Interviewer: The starting design is a nanobody against YlxQ, a putative ribosomal protein from Bacillota.

The target sequence is: MRPFDIPPLLGIARKAGKVIAGQEAVERAVLSKKVCLVIISEDASFNTKDKFISICKSRGINCIIYGTSDVLGKSIGKEARKIIGITDKNFSKEILRRLGATKTTEVGNIVES

The starting nanobody is: EVQLVESGGGLVQPGGSLTLSCAASGSISSLFGMAWYRQAPGKKRELVAGITNSGFAEYMDSVKGRFTISRDNAKNSVYLQMNSLRAEDTAVYYCAAFLRYGPDGKLDYWGQGTLVTVSS

This is the structural model for those sequences.
């Protein structure tokens, strides 16, 4: 798995209008189930990590820790962002696939004969 | 799966010291960091200290200068050295392990807790 492949994918998702950025905006989107994947930066505080992991779990929303806030911000053409959300299921699946986090979801992509 | 083994709690006098230990094992290839939280009766669980695999440490204000968190990445372990203990440090201390992603999408794993009592 190549972690360098994630930043360009985030940029594509942003250009497609499938990214929410910022802690308050992403929190609202998680609580309203408008997001498919939450990405928490490595440099977010442990309290922030715990908060987002908890609310994502309660809403059945996938959550990962990836990158620094600088990397996440640059990937989507913005300032440093500690929290971003992906609103599209296909982008979310591909991000998770590239991180190796989704062995079971790769099986769910069964092709027809 | 993911297992956390905590040790080191106990009864100690004010001004005394304790070291808490926690080791993570199992499906932890994406382990990113570990932390100690505590919960006193009737209070919310609060972060005491956390440390990432890269070595960034975070402390709550009331323990800065008294507590030190450290890690041994080869053993996937975290240690909390608690010095100059006070009565208000009395709580159940929980080890938490955070994965970038984990089995079945679960990112956080918690120990059973170890009681620290600071009392004469």

How does it sit?

Designer: All structures and binding effects here come from a prediction model, not a laboratory test. Numbering runs sequentially along each chain, with no antibody scheme.

The binder's Ala35, Leu47, Thr52, Glu58 and Phe98 gather around Phe46 on a target helix. Its CDR3 loop reaches target Ile53 and the strand from Cys63 to Ile65, while its framework Arg45 forms a salt bridge with target Asp50.

Interviewer: The first trial is R100L, in CDR3, where Arg100 makes a backbone-to-backbone hydrogen bond with target Ile65. How is the favourability of binding affected?

Designer: It is predicted to fall sharply, and no reliable pose emerges. Leucine could make the same backbone bond, so that contact doesn't explain the loss.

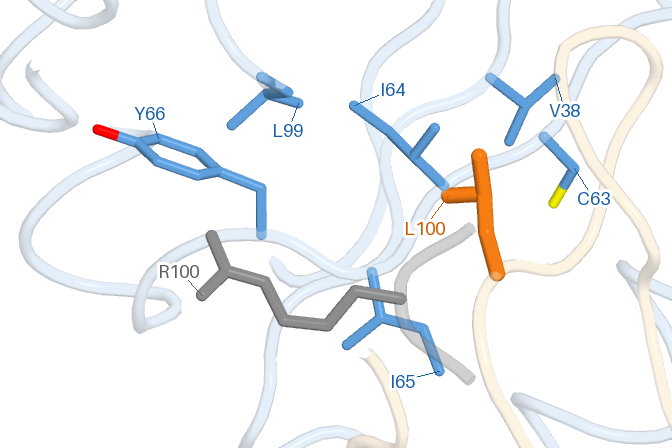
R100L laid onto the earlier pose near target Ile64, Ile65 and Tyr66, with the old side chain gray, the new one orange and the target blue. Only one of the repeated predictions is pictured each time, with dashes for its possible hydrogen bonds; some don't hold up in repeat predictions, and the text doesn't count them.

Interviewer: In CDR3, Tyr101 rests on target Ala101, and Leu107 on target Ile53, Cys63 and Ile64. Should Y101H+L107V bind worse than the working design?

Designer: Yes, it is expected to bind far worse, and its placement is uncertain. The shorter valine may underfill that hydrophobic patch, but the histidine could also be responsible.

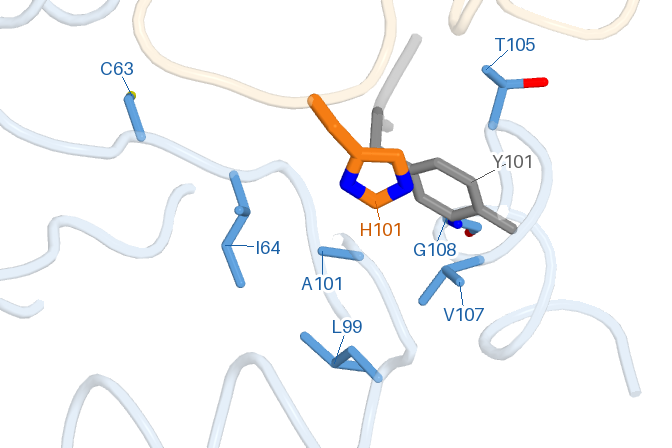
Y101H, with target Leu99, Ala101 and Val107.

Interviewer: E58R+R100G changes Arg100 again, along with Glu58 in CDR2, which lies against target Ser45 and Phe46 and hydrogen-bonds to the latter's backbone. Does the variant retain less affinity?

Designer: Yes, far less in the prediction, with no dependable pose. A carboxylate suits the exposed backbone amides near a helix's start, so arginine plausibly fits poorly. Glycine may also loosen CDR3.

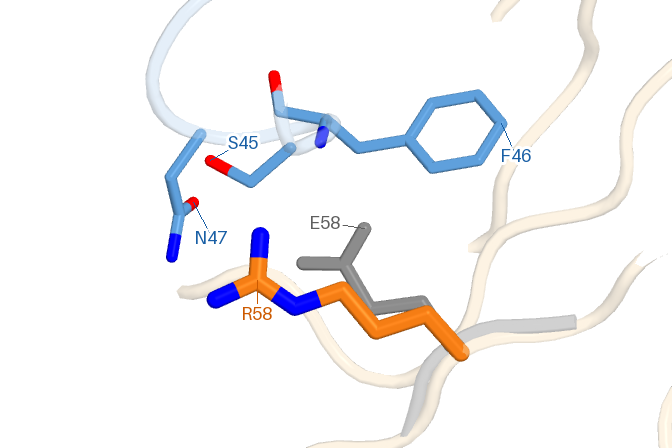
E58R laid onto the earlier pose, beside target Ser45, Phe46 and Asn47.

Interviewer: What is the expected outcome of E58D+Y101N, at the positions touching target Phe46 and Ala101?

Designer: Probably greatly diminished binding, and the complex is unresolved. Aspartate keeps the charge but may fall short of the target backbone, though I can't separate that from losing the tyrosine ring.

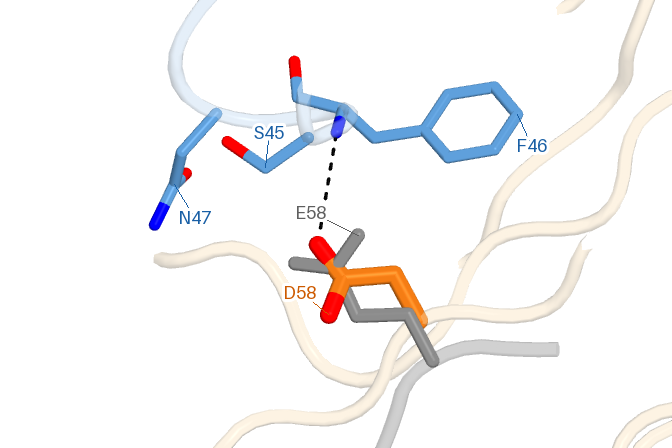
E58D, with target Ser45, Phe46 and Asn47.

Interviewer: In CDR1, Phe32 lies against target Glu42, Lys49 and Ile65, and Ala35 against target Phe46. Should F32N+A35W go into affinity maturation?

Designer: No, it is predicted to undermine binding. With no trustworthy pose, I can only infer that asparagine gives up nonpolar packing, or that tryptophan crowds target Phe46.

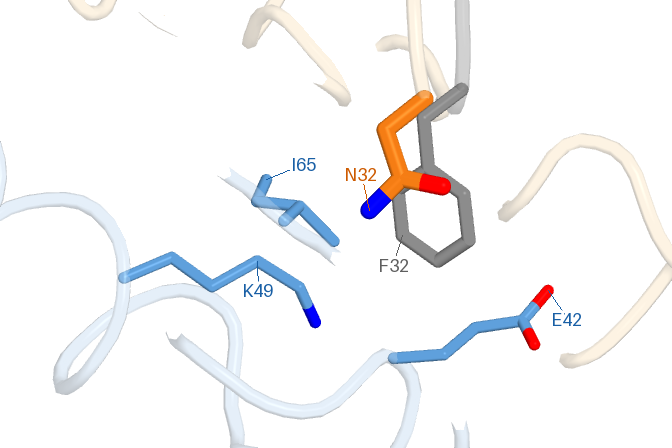
F32N laid onto the earlier pose, near target Glu42, Lys49 and Ile65.

Interviewer: R100S puts serine at the position bonded to the backbone of target Ile65. Does binding become more or less favourable?

Designer: It is computed to be about the same, so the working design stays. Serine keeps the backbone bond and also rests against Ile65. The arginine side chain seems dispensable in this design, which leaves the leucine result unexplained.

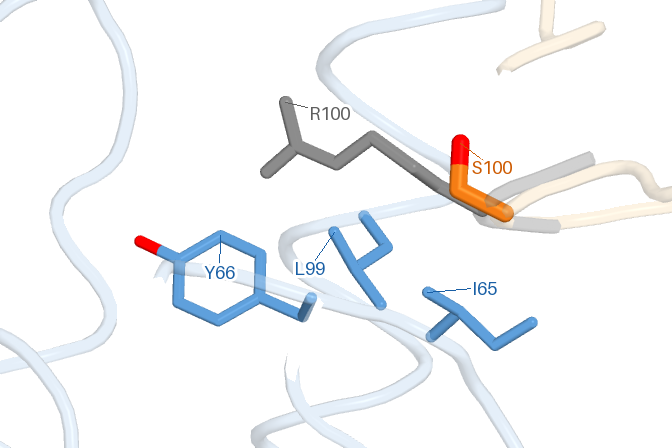
R100S, with target Ile65, Tyr66 and Leu99.

Interviewer: F32M+L107P replaces the ring beside target Ile65 and the leucine on target Ile53, Cys63 and Ile64. Should it bind worse?

Designer: Yes, far worse by prediction, with no convincing placement. Proline could distort CDR3, and methionine lacks the ring's flat face; either might matter.

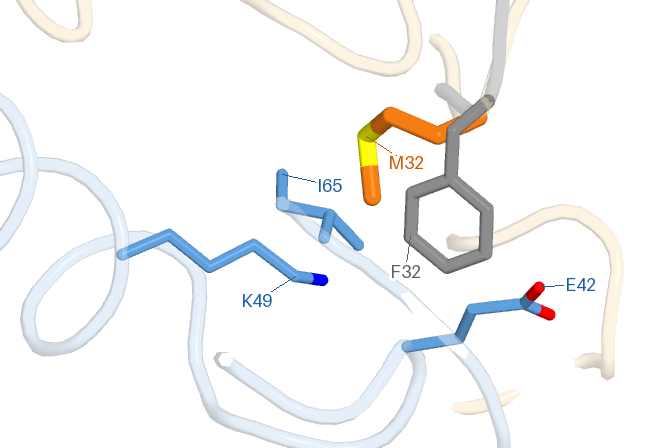
F32M, with target Glu42, Lys49 and Ile65.

Interviewer: Phe56 in CDR2 has no lasting target contact. Asp108 in CDR3 leans on target Ile53, close to target Asp50. Does F56R+D108T retain less affinity?

Designer: No, it is predicted to hold more, and it becomes the working design. The pose shifts: Thr108 only grazes target Ile53, and Arg56 has no steady partner. Binder Phe32 leaves target Glu42, and binder Lys106 moves away from target Lys57. Relief of like-charge repulsion, between the aspartates and between the lysines, is a plausible reason, but neither edit is tested alone.

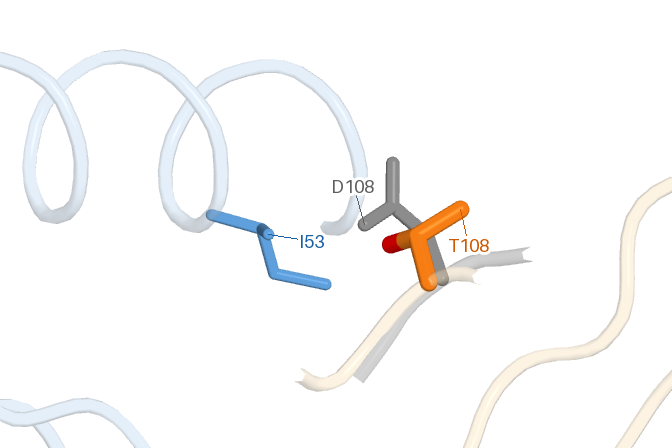
D108T, with target Ile53.

Interviewer: Binder Arg100 now has a salt bridge to target Glu42 as well as its backbone bond, while Tyr101 has no stable contact. What do you expect from R100M+Y101T?

Designer: Probably diminished binding in the model. Met100 keeps the backbone bond and lies on target Ile65, Thr101 stays unengaged, and binder Phe32 returns to target Glu42. The added packing may not repay the lost salt bridge, although the threonine could contribute.

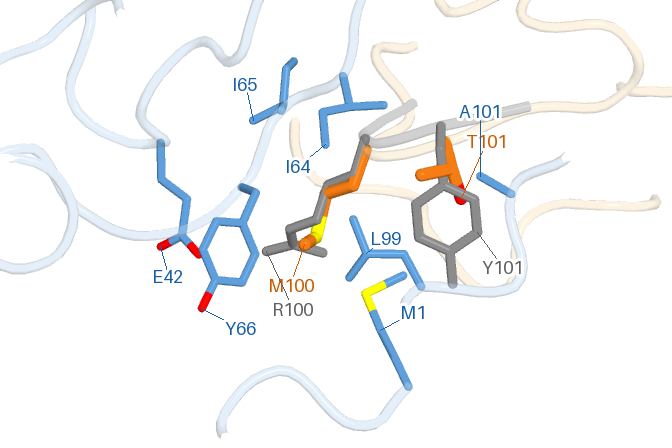
R100M+Y101T, with target Glu42, Ile65 and Ala101.

Interviewer: Ala57 in CDR2 makes no consistent contact with the target. Should A57T go into affinity maturation?

Designer: Yes, it is predicted to boost binding greatly, and it joins the working design. Thr57 has no steady contact either, but neighbouring Arg56 now hydrogen-bonds to the backbone of target Glu42. Binder Phe32 regains Glu42, and binder Tyr101 regains target Ala101. The branched threonine may act indirectly, settling CDR2 into a better shape.

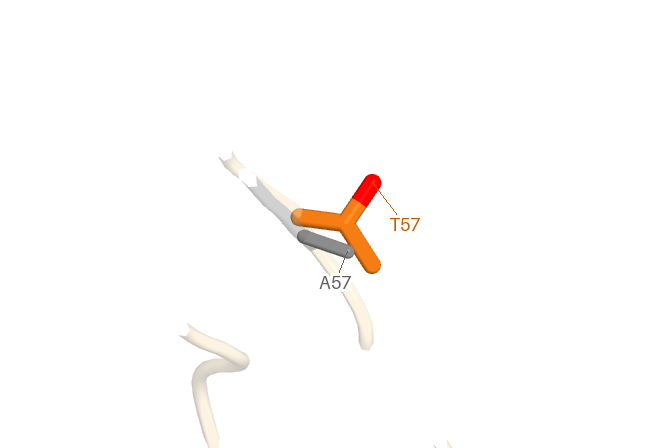
A57T, with no target residue near enough to draw.

Interviewer: Met34 in CDR1 just brushes target Phe46, and Tyr101 sits on target Ala101. How does M34G+Y101F affect the favourability of binding?

Designer: It goes down in the prediction. Both new residues keep those contacts, so the interface offers no clear explanation. Glycine might remove support within the nanobody's fold, or the tyrosine hydroxyl might matter.

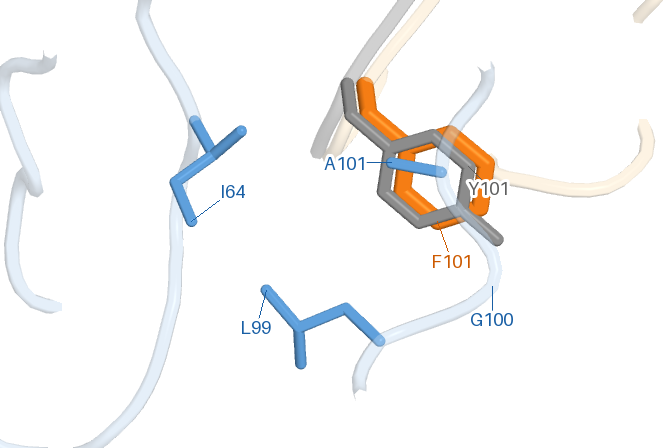
Y101F, with target Ile64, Leu99 and Ala101.

Interviewer: Phe98 in CDR3 presses on target Phe46 and Ile53. Should F98Y bind worse than the working design?

Designer: Yes, it is expected to bind far worse. Tyr98 keeps those contacts and hydrogen-bonds to target Asp50, as does binder Tyr37. Binder Leu47 loses target Asn47, and binder Tyr101 moves from target Ala101 to Leu99. Burying a hydroxyl beside a charge may cost more in lost hydration than the new bonds return.

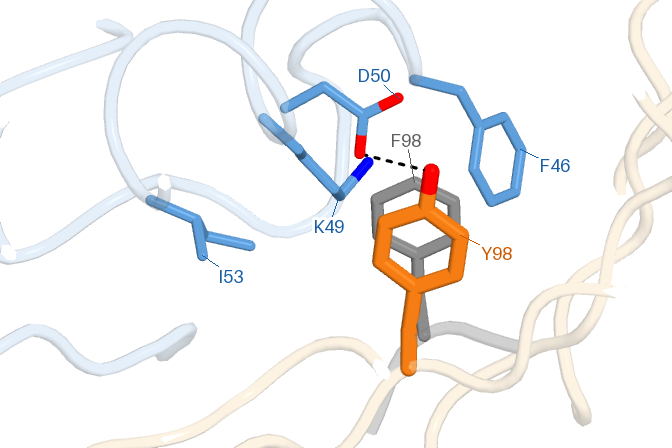
F98Y, with target Phe46, Asp50 and Ile53.

Interviewer: Thr52 in CDR2 also borders target Phe46. Does T52Y retain less affinity?

Designer: Yes, its predicted affinity is much lower. Tyr52 still touches Phe46 and hydrogen-bonds to target Lys49 and the Ala44 backbone. However, binder Arg56 loses its bond to target Glu42, and the CDR3 contacts rearrange. The larger ring probably displaces a better arrangement.

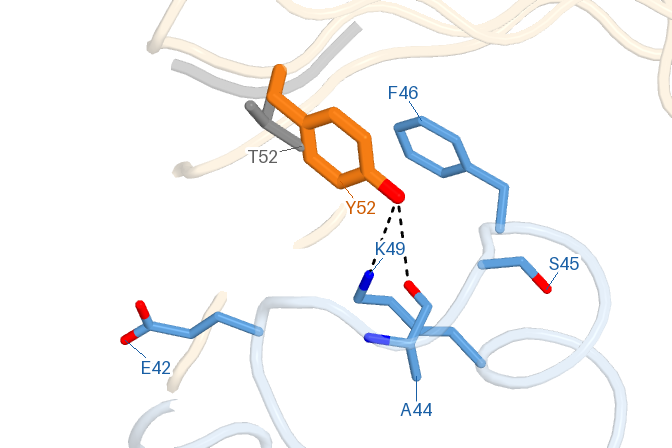
T52Y, with target Ala44, Phe46 and Lys49.

Interviewer: What is the expected outcome of F32Y, on the ring spanning target Glu42, Lys49 and Ile65?

Designer: Greatly diminished binding is predicted. Tyr32 gains a hydrogen bond to the Glu42 backbone but loses Ile65, while binder Tyr101 trades target Ala101 for Leu99 and Lys103. Satisfying the hydroxyl may pull the ring off a useful hydrophobic contact.

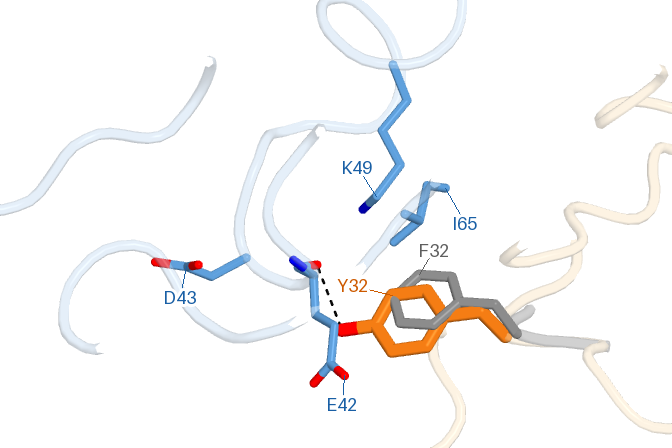
F32Y, with target Glu42, Lys49 and Ile65.

Interviewer: Gly50 in CDR2 has only a glancing contact with target Phe46. Should G50Y go into affinity maturation?

Designer: No, it severely undermines modelled binding and leaves no credible pose. Having no side chain there probably makes room for the target's ring, and tyrosine would take up that room.

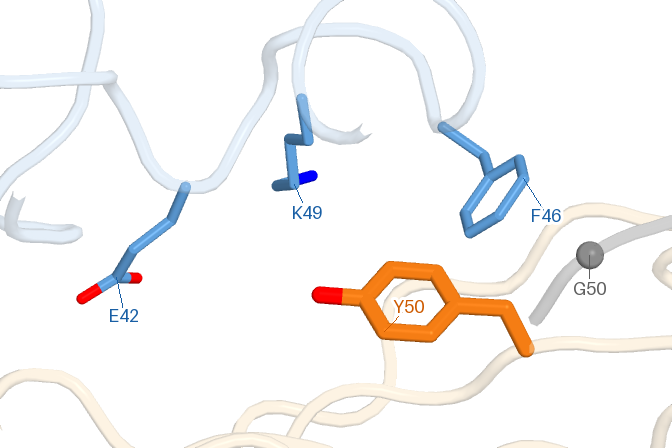
G50Y, with target Glu42, Phe46 and Lys49.

Interviewer: Binder Arg56 bonds to the backbone of target Glu42, but also sits near the positive target Lys49. What does R56Y do to the favourability of binding?

Designer: It is computed to drop steeply. Tyr56 finds no regular partner, much like the original phenylalanine. Arginine's hydrogen bond seems worth more than the nearby repulsion costs.

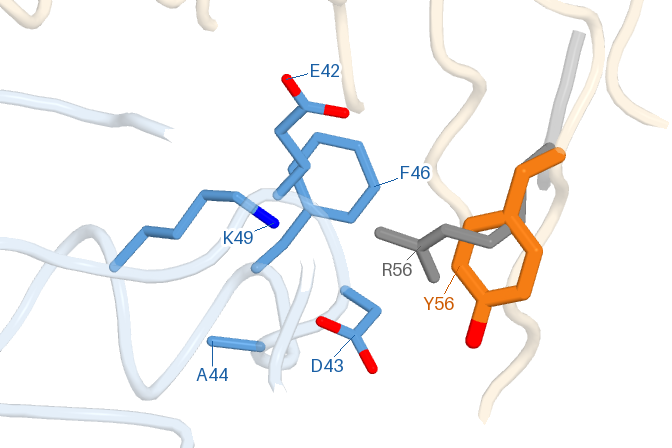
R56Y, with target Glu42, Asp43 and Lys49.

Interviewer: Pro103 in CDR3 has no sustained target contact. Should P103D bind worse?

Designer: Yes, it is predicted to bind worse than the working design. Asp103 only skims target Lys103, without a salt bridge, and binder Tyr37 comes against target Asp50. Proline's rigidity may have been helping to shape the loop.

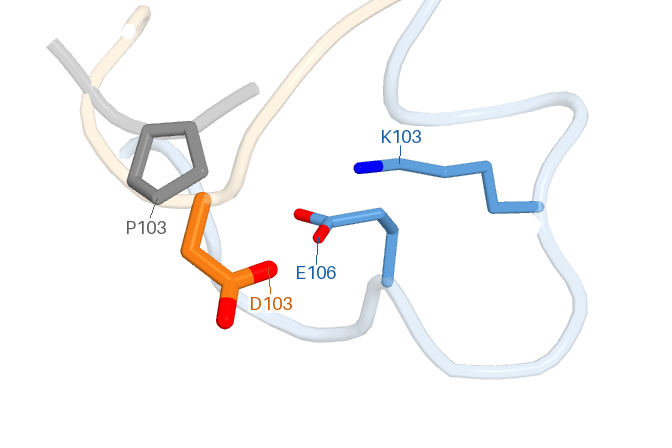
P103D, with target Lys103 and Glu106.

Interviewer: Ser29 in CDR1 has no steady partner, and Asp104 in CDR3 lightly brushes target Asn62, Lys103 and Gly108. Does S29M+D104L retain less affinity?

Designer: No, it is predicted to hold more, and both edits are carried forward. Met29 remains unengaged and Leu104 merely grazes target Asn62, so the contacts don't explain the gain, and neither edit can take the credit alone.

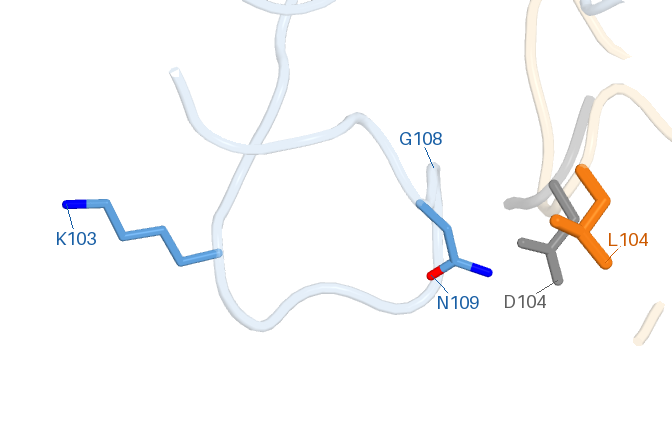
D104L, with target Lys103, Gly108 and Asn109.

Interviewer: Which design comes out best overall?

Designer: The one carrying S29M+F56R+A57T+D104L+D108T. It is predicted to bind far better than the start, with a confidently modelled interface.

Its sequence is: EVQLVESGGGLVQPGGSLTLSCAASGSIMSLFGMAWYRQAPGKKRELVAGITNSGRTEYMDSVKGRFTISRDNAKNSVYLQMNSLRAEDTAVYYCAAFLRYGPLGKLTYWGQGTLVTVSS

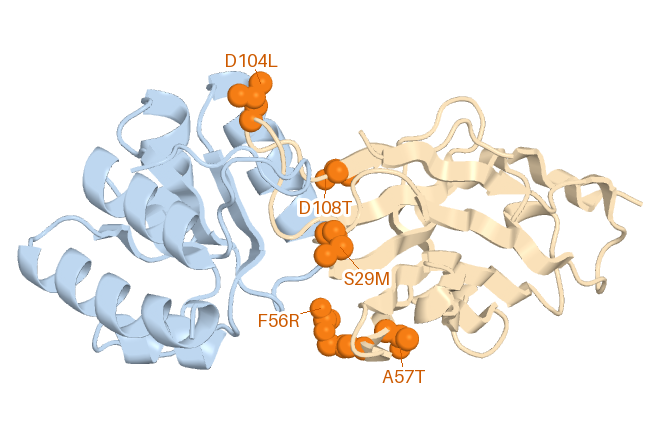
The final complex, with the target pale blue, the binder pale orange and side chains that differ from the start as orange spheres.

Interviewer: What does this target want from a binder?

Designer: The predictions favour a snug pocket for target Phe46. On the binder, that means small residues at Ala35, Gly50 and Thr52, nonpolar walls from Leu47 and Phe98, and Glu58 reaching the target backbone. Along the target strand, they favour the binder's plain Phe32 ring on Ile65, its hydrophobic Leu107 between that strand and Ile53, and a backbone bond from position 100. Binder Arg56 and Arg100 engage target Glu42 through its backbone and its charge, respectively.

Around that core, they favour binder Thr57 and Pro103 and, less certainly because those edits come in pairs, neutral residues at 104 and 108. They disfavour bulky side chains at binder positions 50 and 52, and hydroxyls on the rings at 32 and 98, even when the change brings a new hydrogen bond.